# Mutating a minibinder against a DUF7344 protein

The target is a DUF7344 domain-containing protein from Halobacteria.

Target sequence: MKELQKISLSLNDSFEALSNSRRRRVILLISRSKEPIPASDLAREIAANENQIDPNQVTGKQRSRVYIALIQSHLGLLDGLGVVEFDERAKLVAETDNTQPLANYIELLRRNCNVERGGT

Starting binder: SDRARRALRALVRRSDGNPPRLVFLFLEFVDDNDDDDAEEERELRRRLAEILERRGIHSLADIFRLQ

Co-folded model of the target and the binder:
């Protein structure tokens, strides 16, 4: 008997998903939510993190720059790899079976290497 | 390219034979060089995957489950 497996990522696909700080932040944010998150909210959280400010201090310009990158590149890439589910019409992002394991790998990499000290 | 190969060789040395550390250093490297040629980054990813594959590592799960 063979169970249906969640989509298994090759090393190359894993590296593609993880090789961008904004994509890693998306994975972490989605892994922490039980509800789909609007792309605009993801953009605000990422912009806040990049500028080291509170999300309520993020300017429209700061958020817009991130939002454009998410919509034009990162969310489609993550969706195509099965890491998140991106509803392009609703602009909503939801977890898949691969989201939690990748988020865990991001955290384990941080702990095992003791190199990164950035806020989450 | 020759730049990607040199960069990867440096990362391998810094990893001290520790695959999770190699992956972390790679991610840090690509973050620091996010303006680089997308083709060069793809080549770096391919070479990294090849190094780990030769060591019997075929997914991130292999790295963390075997520890």
């Amino acid at each position: 008997m063979k169970e249906l497996q969640k989509i298994s990522l090759s090393l190359n696909d894993s590296f593609e998903a993880l090789s961008n700080s904004r994509r890693r932040r998306v994975i972490l944010l989605i892994s922490r939510s039980k509800e789909p998150i609007p792309a605009s909210d993801l953009a605000r959280e990422i912009a806040a993190n990049e500028n080291q400010i509170d999300p309520n201090q993020v300017t429209g310009k700061q958020r817009s720059r991130v939002y454009i990158a998410l919509i034009q590149s990162h969310l489609g890439l993550l969706d195509g790899l099965g890491v998140v589910e991106f509803d392009e019409r609703a602009k909503l992002v939801a977890e898949t079976d691969n989201t939690q394991p990748l988020a865990n790998y991001i955290e384990l990499l941080r702990r095992n290497c003791n190199v990164e000290r950035g806020g989450t | 390219s020759d730049r990607a190969r040199r960069a990867l060789r440096a990362l391998v040395r810094r990893s001290d034979g520790n695959p999770p550390r190699l992956v972390f250093l790679f991610l840090e490297f690509v973050d620091d060089n996010d303006d680089d040629d997308a083709e060069e980054e793809r080549e770096l990813r391919r070479r990294l995957a090849e190094i780990l594959e030769r060591r019997g590592i075929h997914s991130l799960a292999d790295i963390f489950r075997l520890q």

Every structure and binding effect described here is computed; none has been measured.

## Step 1: p.Ile63Val

Binder Ile63, in helix 4, has no lasting target contact. Does shortening it to valine matter?

Prediction: Computed binding goes up, giving a new running best. Val63 makes no lasting contact either, so the gain is unexplained.

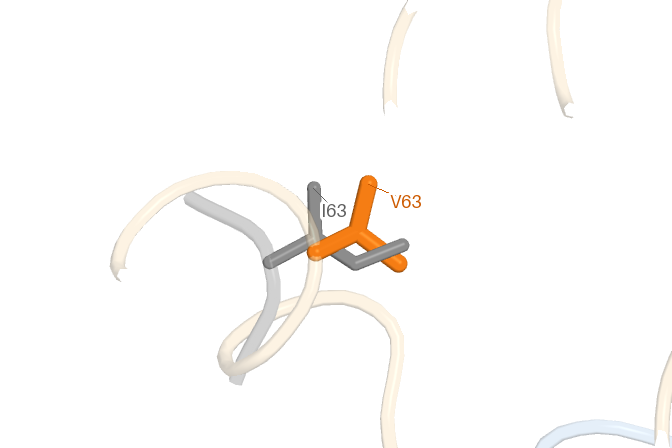
The p.Ile63Val site, with no target residue near enough to draw; close-ups show old side chains gray, new ones orange and target residues blue. Dashes in these pictures mark polar contacts in a single prediction; a bond that most other predictions lack is treated as absent in the text.

## Step 2: p.Leu25Met

What does methionine do in place of binder Leu25, a helix 2 residue without a target partner?

Prediction: The design ranks worse, and leucine stays. Met25 finds no partner, while binder Leu27 replaces Phe26 against target Ser19, suggesting an indirect effect.

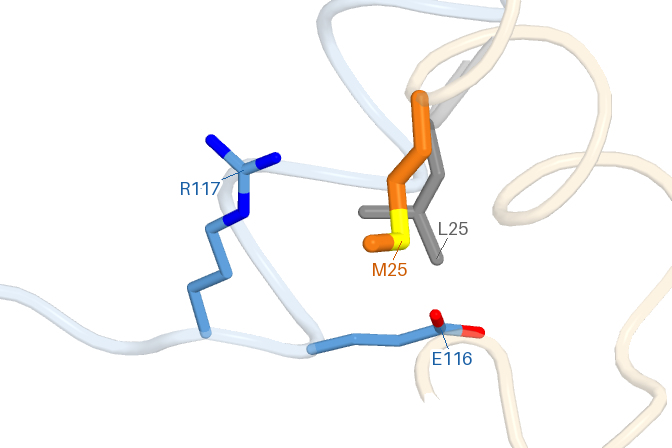
The p.Leu25Met site with target Glu116 and Arg117.

## Step 3: p.Arg14Ala, p.Arg45Lys, p.Phe64Asp

Binder Arg14 grazes target Arg117, Arg45 lies against target Phe15 and Glu16, and Phe64 covers target Tyr105, Leu108 and Leu109. What follows from replacing all three?

Prediction: Computed binding drops sharply, and the set is discarded. No reliable bound arrangement emerges. Aspartate's charge against a hydrophobic patch is a plausible cause, though it is not tested alone.

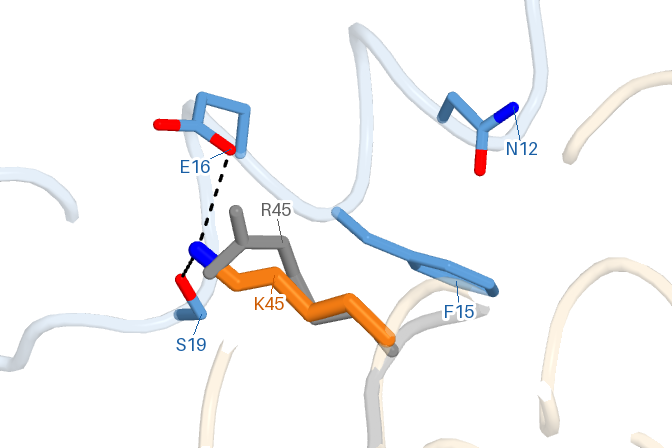
The p.Arg45Lys site with target Asn12, Phe15, Glu16 and Ser19.

## Step 4: p.Leu27His, p.Ala61Asp

Binder Leu27 in helix 2 rests on target Leu18, and Ala61 in helix 4 brushes target Tyr105. How do polar replacements fare?

Prediction: The pair ranks far worse and is dropped. His27 meets target Leu18 and Leu109, while Asp61 skims target Lys6. Burying polar histidine among leucines may be costly, but aspartate could contribute.

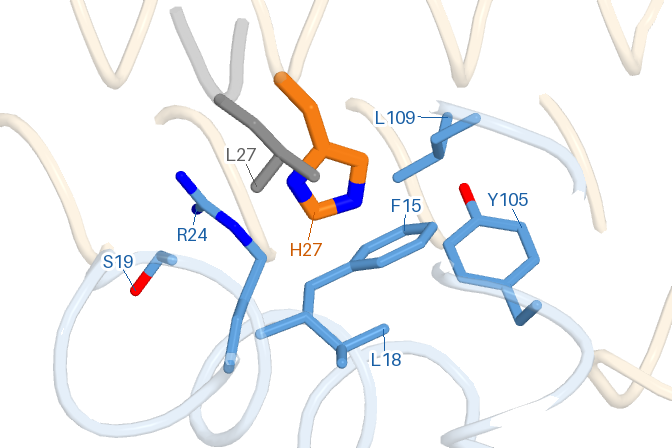
The p.Leu27His site with target Phe15, Leu18, Tyr105 and Leu109.

## Step 5: p.Arg21Glu, p.Arg45Met

Binder Arg21 forms a salt bridge with target Glu116, near the like-charged target Arg117. Binder Arg45 contacts target Phe15 and Glu16. What if both positive charges go?

Prediction: The predicted effect is strongly negative, so both arginines stay. Glu21 loses the bridge, Met45 keeps the same neighbors, and binder Glu41 loses its hydrogen bond to target Ser19. Either mutation might weaken attraction to the target's glutamates.

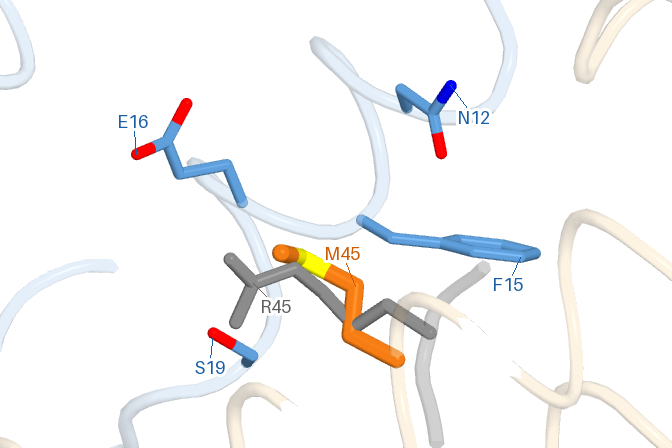
The p.Arg45Met site with target Asn12, Phe15, Glu16 and Ser19.

## Step 6: p.Leu48Glu

In helix 3, binder Leu48 sits against target Phe15. How does glutamate compare?

Prediction: It ranks far worse, and leucine is retained. Glu48 still meets the ring, and binder Phe26 and Glu41 let go of target Ser19. A carboxylate probably pays heavily for shedding water beside a nonpolar ring.

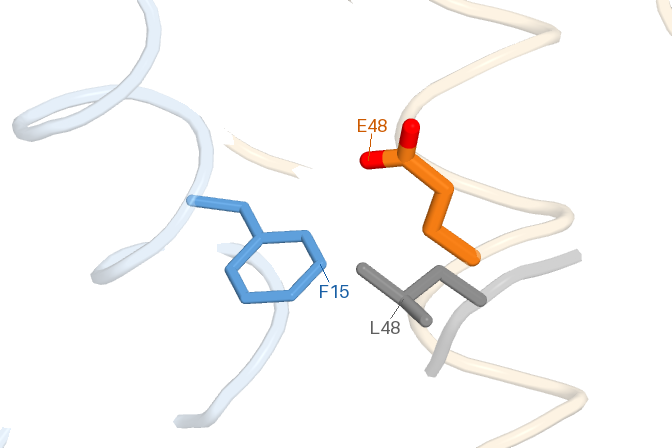
The p.Leu48Glu site with target Phe15.

## Step 7: p.Arg3Glu, p.Phe24Ala, p.Ala61Gln

Binder Arg3 has no regular target partner, Phe24 leans on target Cys113, and Ala61 grazes target Tyr105. What does changing them together bring?

Prediction: The predicted effect is positive, and all three join the running best. Ala24 still touches target Cys113, Gln61 reaches target Leu4, and Glu3 remains unengaged. The ring appears dispensable and glutamine's reach may help, but their effects cannot be separated.

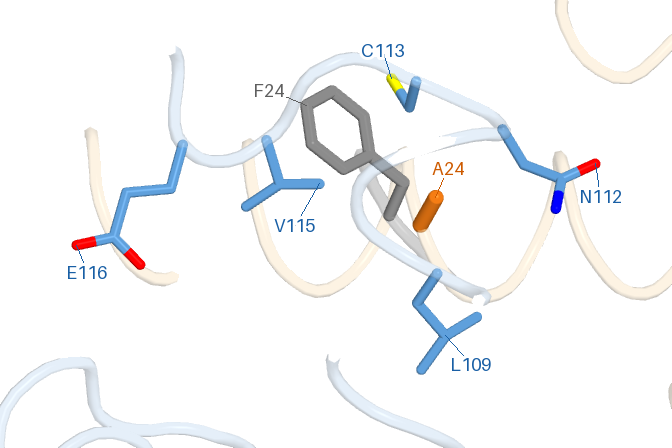
The p.Phe24Ala site with target Leu109, Asn112 and Cys113.

## Step 8: p.Phe64Trp

Binder Phe64, in helix 4, now contacts target Leu4, Tyr105, Leu108 and Leu109. What happens with a larger ring?

Prediction: Computed binding goes down, so phenylalanine remains. Trp64 keeps the same partners, which suggests that its bulk or shape fits them less well.

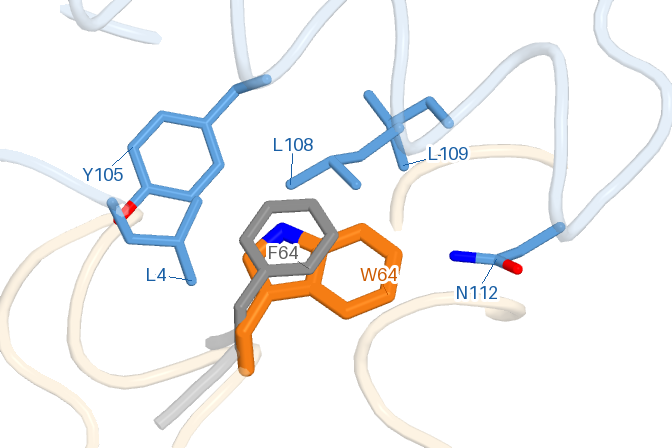
The p.Phe64Trp site with target Leu4, Tyr105, Leu108 and Leu109.

## Step 9: p.Glu41Ala

Binder Glu41 in helix 3 hydrogen-bonds to target Ser19. What does trimming it do?

Prediction: The variant ranks worse and is set aside. Ala41 loses the contact. Binder Asp31 and Asp36 gain hydrogen bonds to target Ser21 and Asn20, respectively, but these apparently do not compensate.

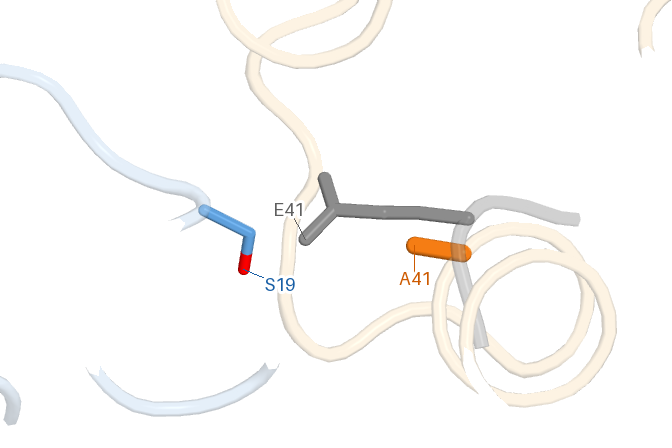
The p.Glu41Ala site with target Ser19.

## Step 10: p.Ala24Tyr

Binder Ala24, in helix 2, touches target Cys113. Does restoring a ring change anything?

Prediction: Computed binding is essentially unchanged, and the running best keeps alanine. Tyr24 adds contact with target Leu109, yet extra bulk here seems to bring little.

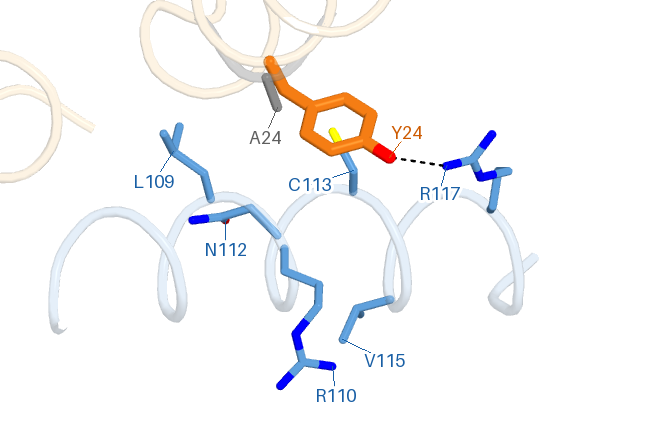
The p.Ala24Tyr site with target Leu109, Arg110, Asn112 and Cys113.

## Step 11: p.Leu25Met, p.Arg45Tyr, p.Glu53Ala

Binder Leu25 lacks a target partner, Arg45 lies on target Phe15 and Glu16, and Glu53 brushes target Leu11. Where does this combination rank?

Prediction: It ranks worse and is not kept. Tyr45 extends to target Asn12 and Ser19, while Met25 and Ala53 make no lasting contact. Binder Phe26 and Glu41 lose target Ser19, perhaps through crowding, although p.Leu25Met was already unfavorable alone.

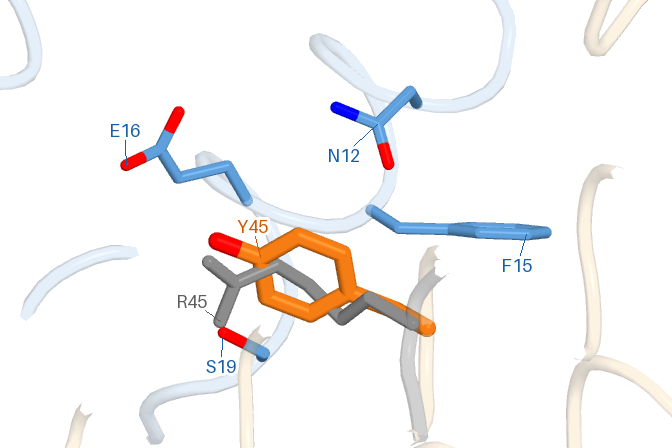
The p.Arg45Tyr site with target Asn12, Phe15, Glu16 and Ser19.

## Step 12: p.Phe26Tyr, p.Ile57Leu

Binder Phe26 in helix 2 meets target Phe15 and Ser19, and loop residue Ile57 skims target Leu11. Do two conservative swaps register?

Prediction: Computed binding rises, and both carry forward. Each keeps its partners, and binder Leu60 gains contact with target Leu11. Snugger hydrophobic packing may be the reason, with neither mutation singled out.

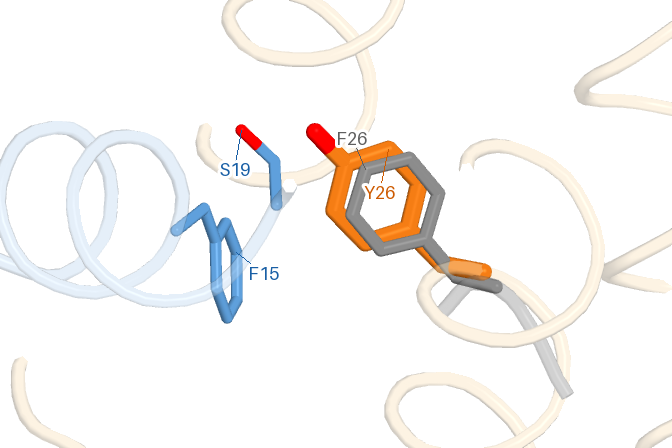
The p.Phe26Tyr site with target Phe15 and Ser19.

## Step 13: p.Asp34Pro, p.Ser59Thr, p.Leu66Ala

Binder Asp34 in a loop and Leu66 in helix 4 have no persistent target contacts. Binder Ser59, also in a loop, lightly touches target Ile7, Leu9 and Leu11. What comes of mutating them?

Prediction: The design ranks better and becomes the running best. The replacements add no contacts themselves. However, binder His58 gains a backbone-to-backbone hydrogen bond with target Leu11, Val63 settles against that leucine, and Gln61 reaches target Gln5. These gains may outweigh a lost salt bridge between binder Glu28 and target Arg117, though the responsible mutation is unknown.

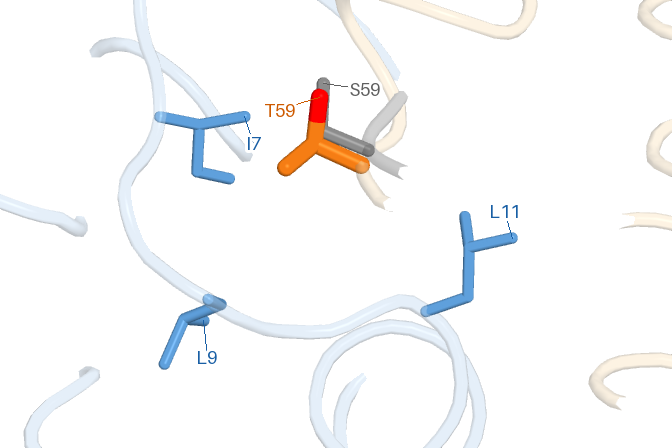
The p.Ser59Thr site with target Ile7, Leu9 and Leu11.

## Step 14: p.Glu28Arg, p.Glu53Leu, p.Phe64Trp

Binder Glu28 grazes target Cys113, Glu53 grazes target Leu11, and Phe64 covers the patch around target Leu108. How do these three replacements play out?

Prediction: The predicted effect is negative, and none is adopted. Arg28 approaches the like-charged target Arg117, Leu53 rests on target Leu11, and Trp64 trades target Leu4 and Leu109 for Asn112. Repulsion may add to the cost that tryptophan showed alone.

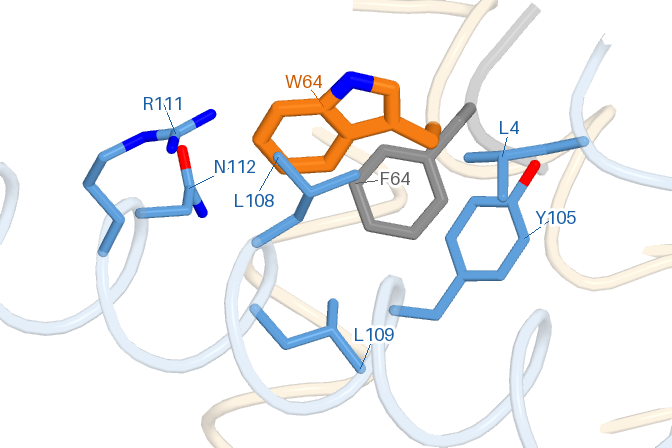
The p.Phe64Trp site with target Leu4, Tyr105, Leu108, Leu109 and Asn112.

## Step 15: p.Val23Ala, p.Ala24Arg, p.Phe64Lys

Binder Val23 spans target Phe15 and Leu109, Ala24 meets target Cys113, and Phe64 occupies its usual patch. What if the first shrinks and the others become positive?

Prediction: Computed binding falls steeply, leaving the running best in place. The binder shifts, and its Arg24 forms a salt bridge with target Glu116. Ala23 keeps only target Phe15, and Lys64 only target Leu108. The bridge probably cannot replace the lost hydrophobic packing.

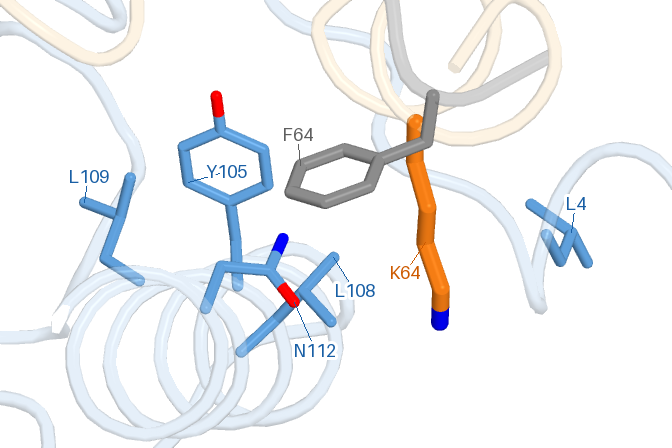
The p.Phe64Lys site with target Leu4, Tyr105, Leu108 and Leu109.

## Step 16: p.Arg5Glu, p.Arg54Ala, p.Arg65Glu

Binder Arg5 and Arg54 lack target partners, while Arg65 lies against target Leu4. Does making the binder more negative matter?

Prediction: The design ranks about level, and the arginines stay. Glu5 and Ala54 remain unengaged, Glu65 only brushes target Leu4, and binder Gln61 loses its hydrogen bond to that residue's backbone. This edge of the interface seems tolerant.

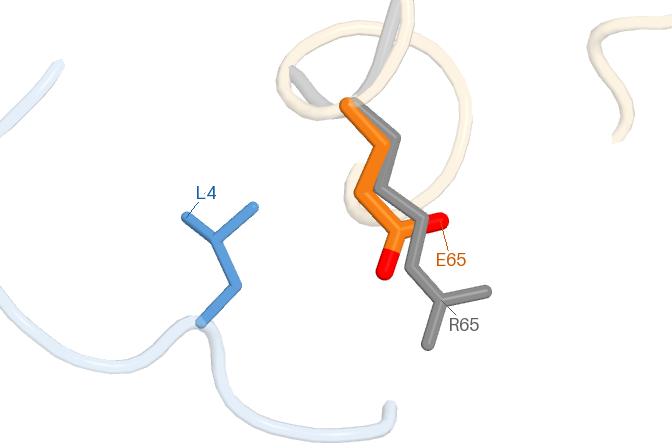
The p.Arg65Glu site with target Leu4.

## Step 17: p.Arg21Asn, p.His58Leu, p.Phe64Gln

Binder Arg21 now has no lasting target contact, His58 shares a backbone hydrogen bond with target Leu11, and Phe64 contacts target Leu4, Tyr105, Leu108 and Leu109. What is the joint effect of replacing them?

Prediction: The set ranks far worse and is rejected. Asn21 merely grazes target Cys113, Leu58 loses the hydrogen bond, and Gln64 just reaches target Tyr105 and Leu108. Losing the aromatic ring is a likely cause, though the other mutations may contribute.

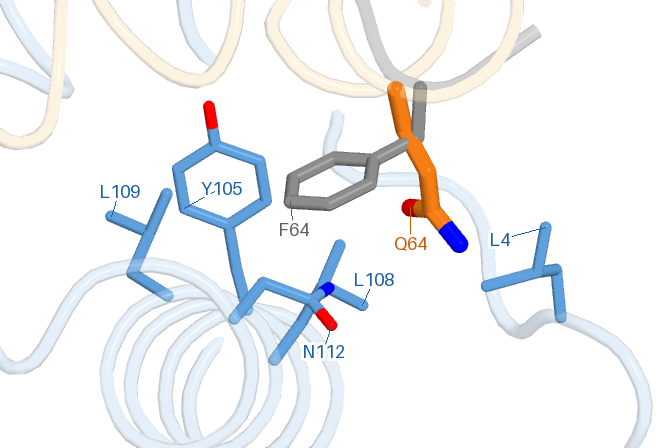
The p.Phe64Gln site with target Leu4, Tyr105, Leu108 and Leu109.

## What the predictions favor

The overall best design carries the mutations of steps 1, 7, 12 and 13, and its predicted binding is far better than that of the start.

Final binder: SDEARRALRALVRRSDGNPPRLVALYLEFVDDNPDDDAEEERELRRRLAEILERRGLHTLQDVFRAQ

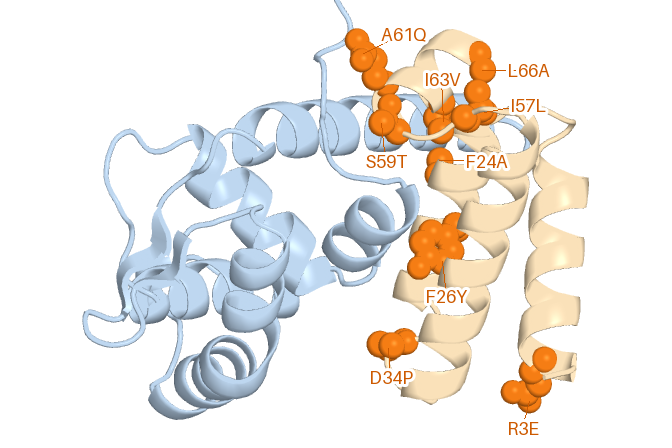
The final complex, with the target pale blue, the binder pale orange and side chains that differ from the start as orange spheres.

The predictions favor a hydrophobic binder face. Val23, Tyr26, Leu48, Ala49 and Leu52 surround target Phe15, and Leu27 covers target Leu18. Binder Leu60 and Val63 meet target Leu11. At binder position 64, phenylalanine is preferred to tryptophan against target Leu4, Tyr105, Leu108 and Leu109.

Around this face, the best model has polar links: binder Glu41 to target Ser19, Asp31 to target Arg24, and the His58 backbone to target Leu11. Of these, only Glu41 was tested alone. Binder Arg45 is the safer choice beside target Glu16, though it changed only alongside other residues, and binder position 24 accepts alanine or tyrosine.

The predictions disfavor glutamate at binder position 48, alanine at 41 and methionine at 25. Combinations that put polar or charged side chains at 27 or 64 all ranked far worse, so those positions are best kept hydrophobic.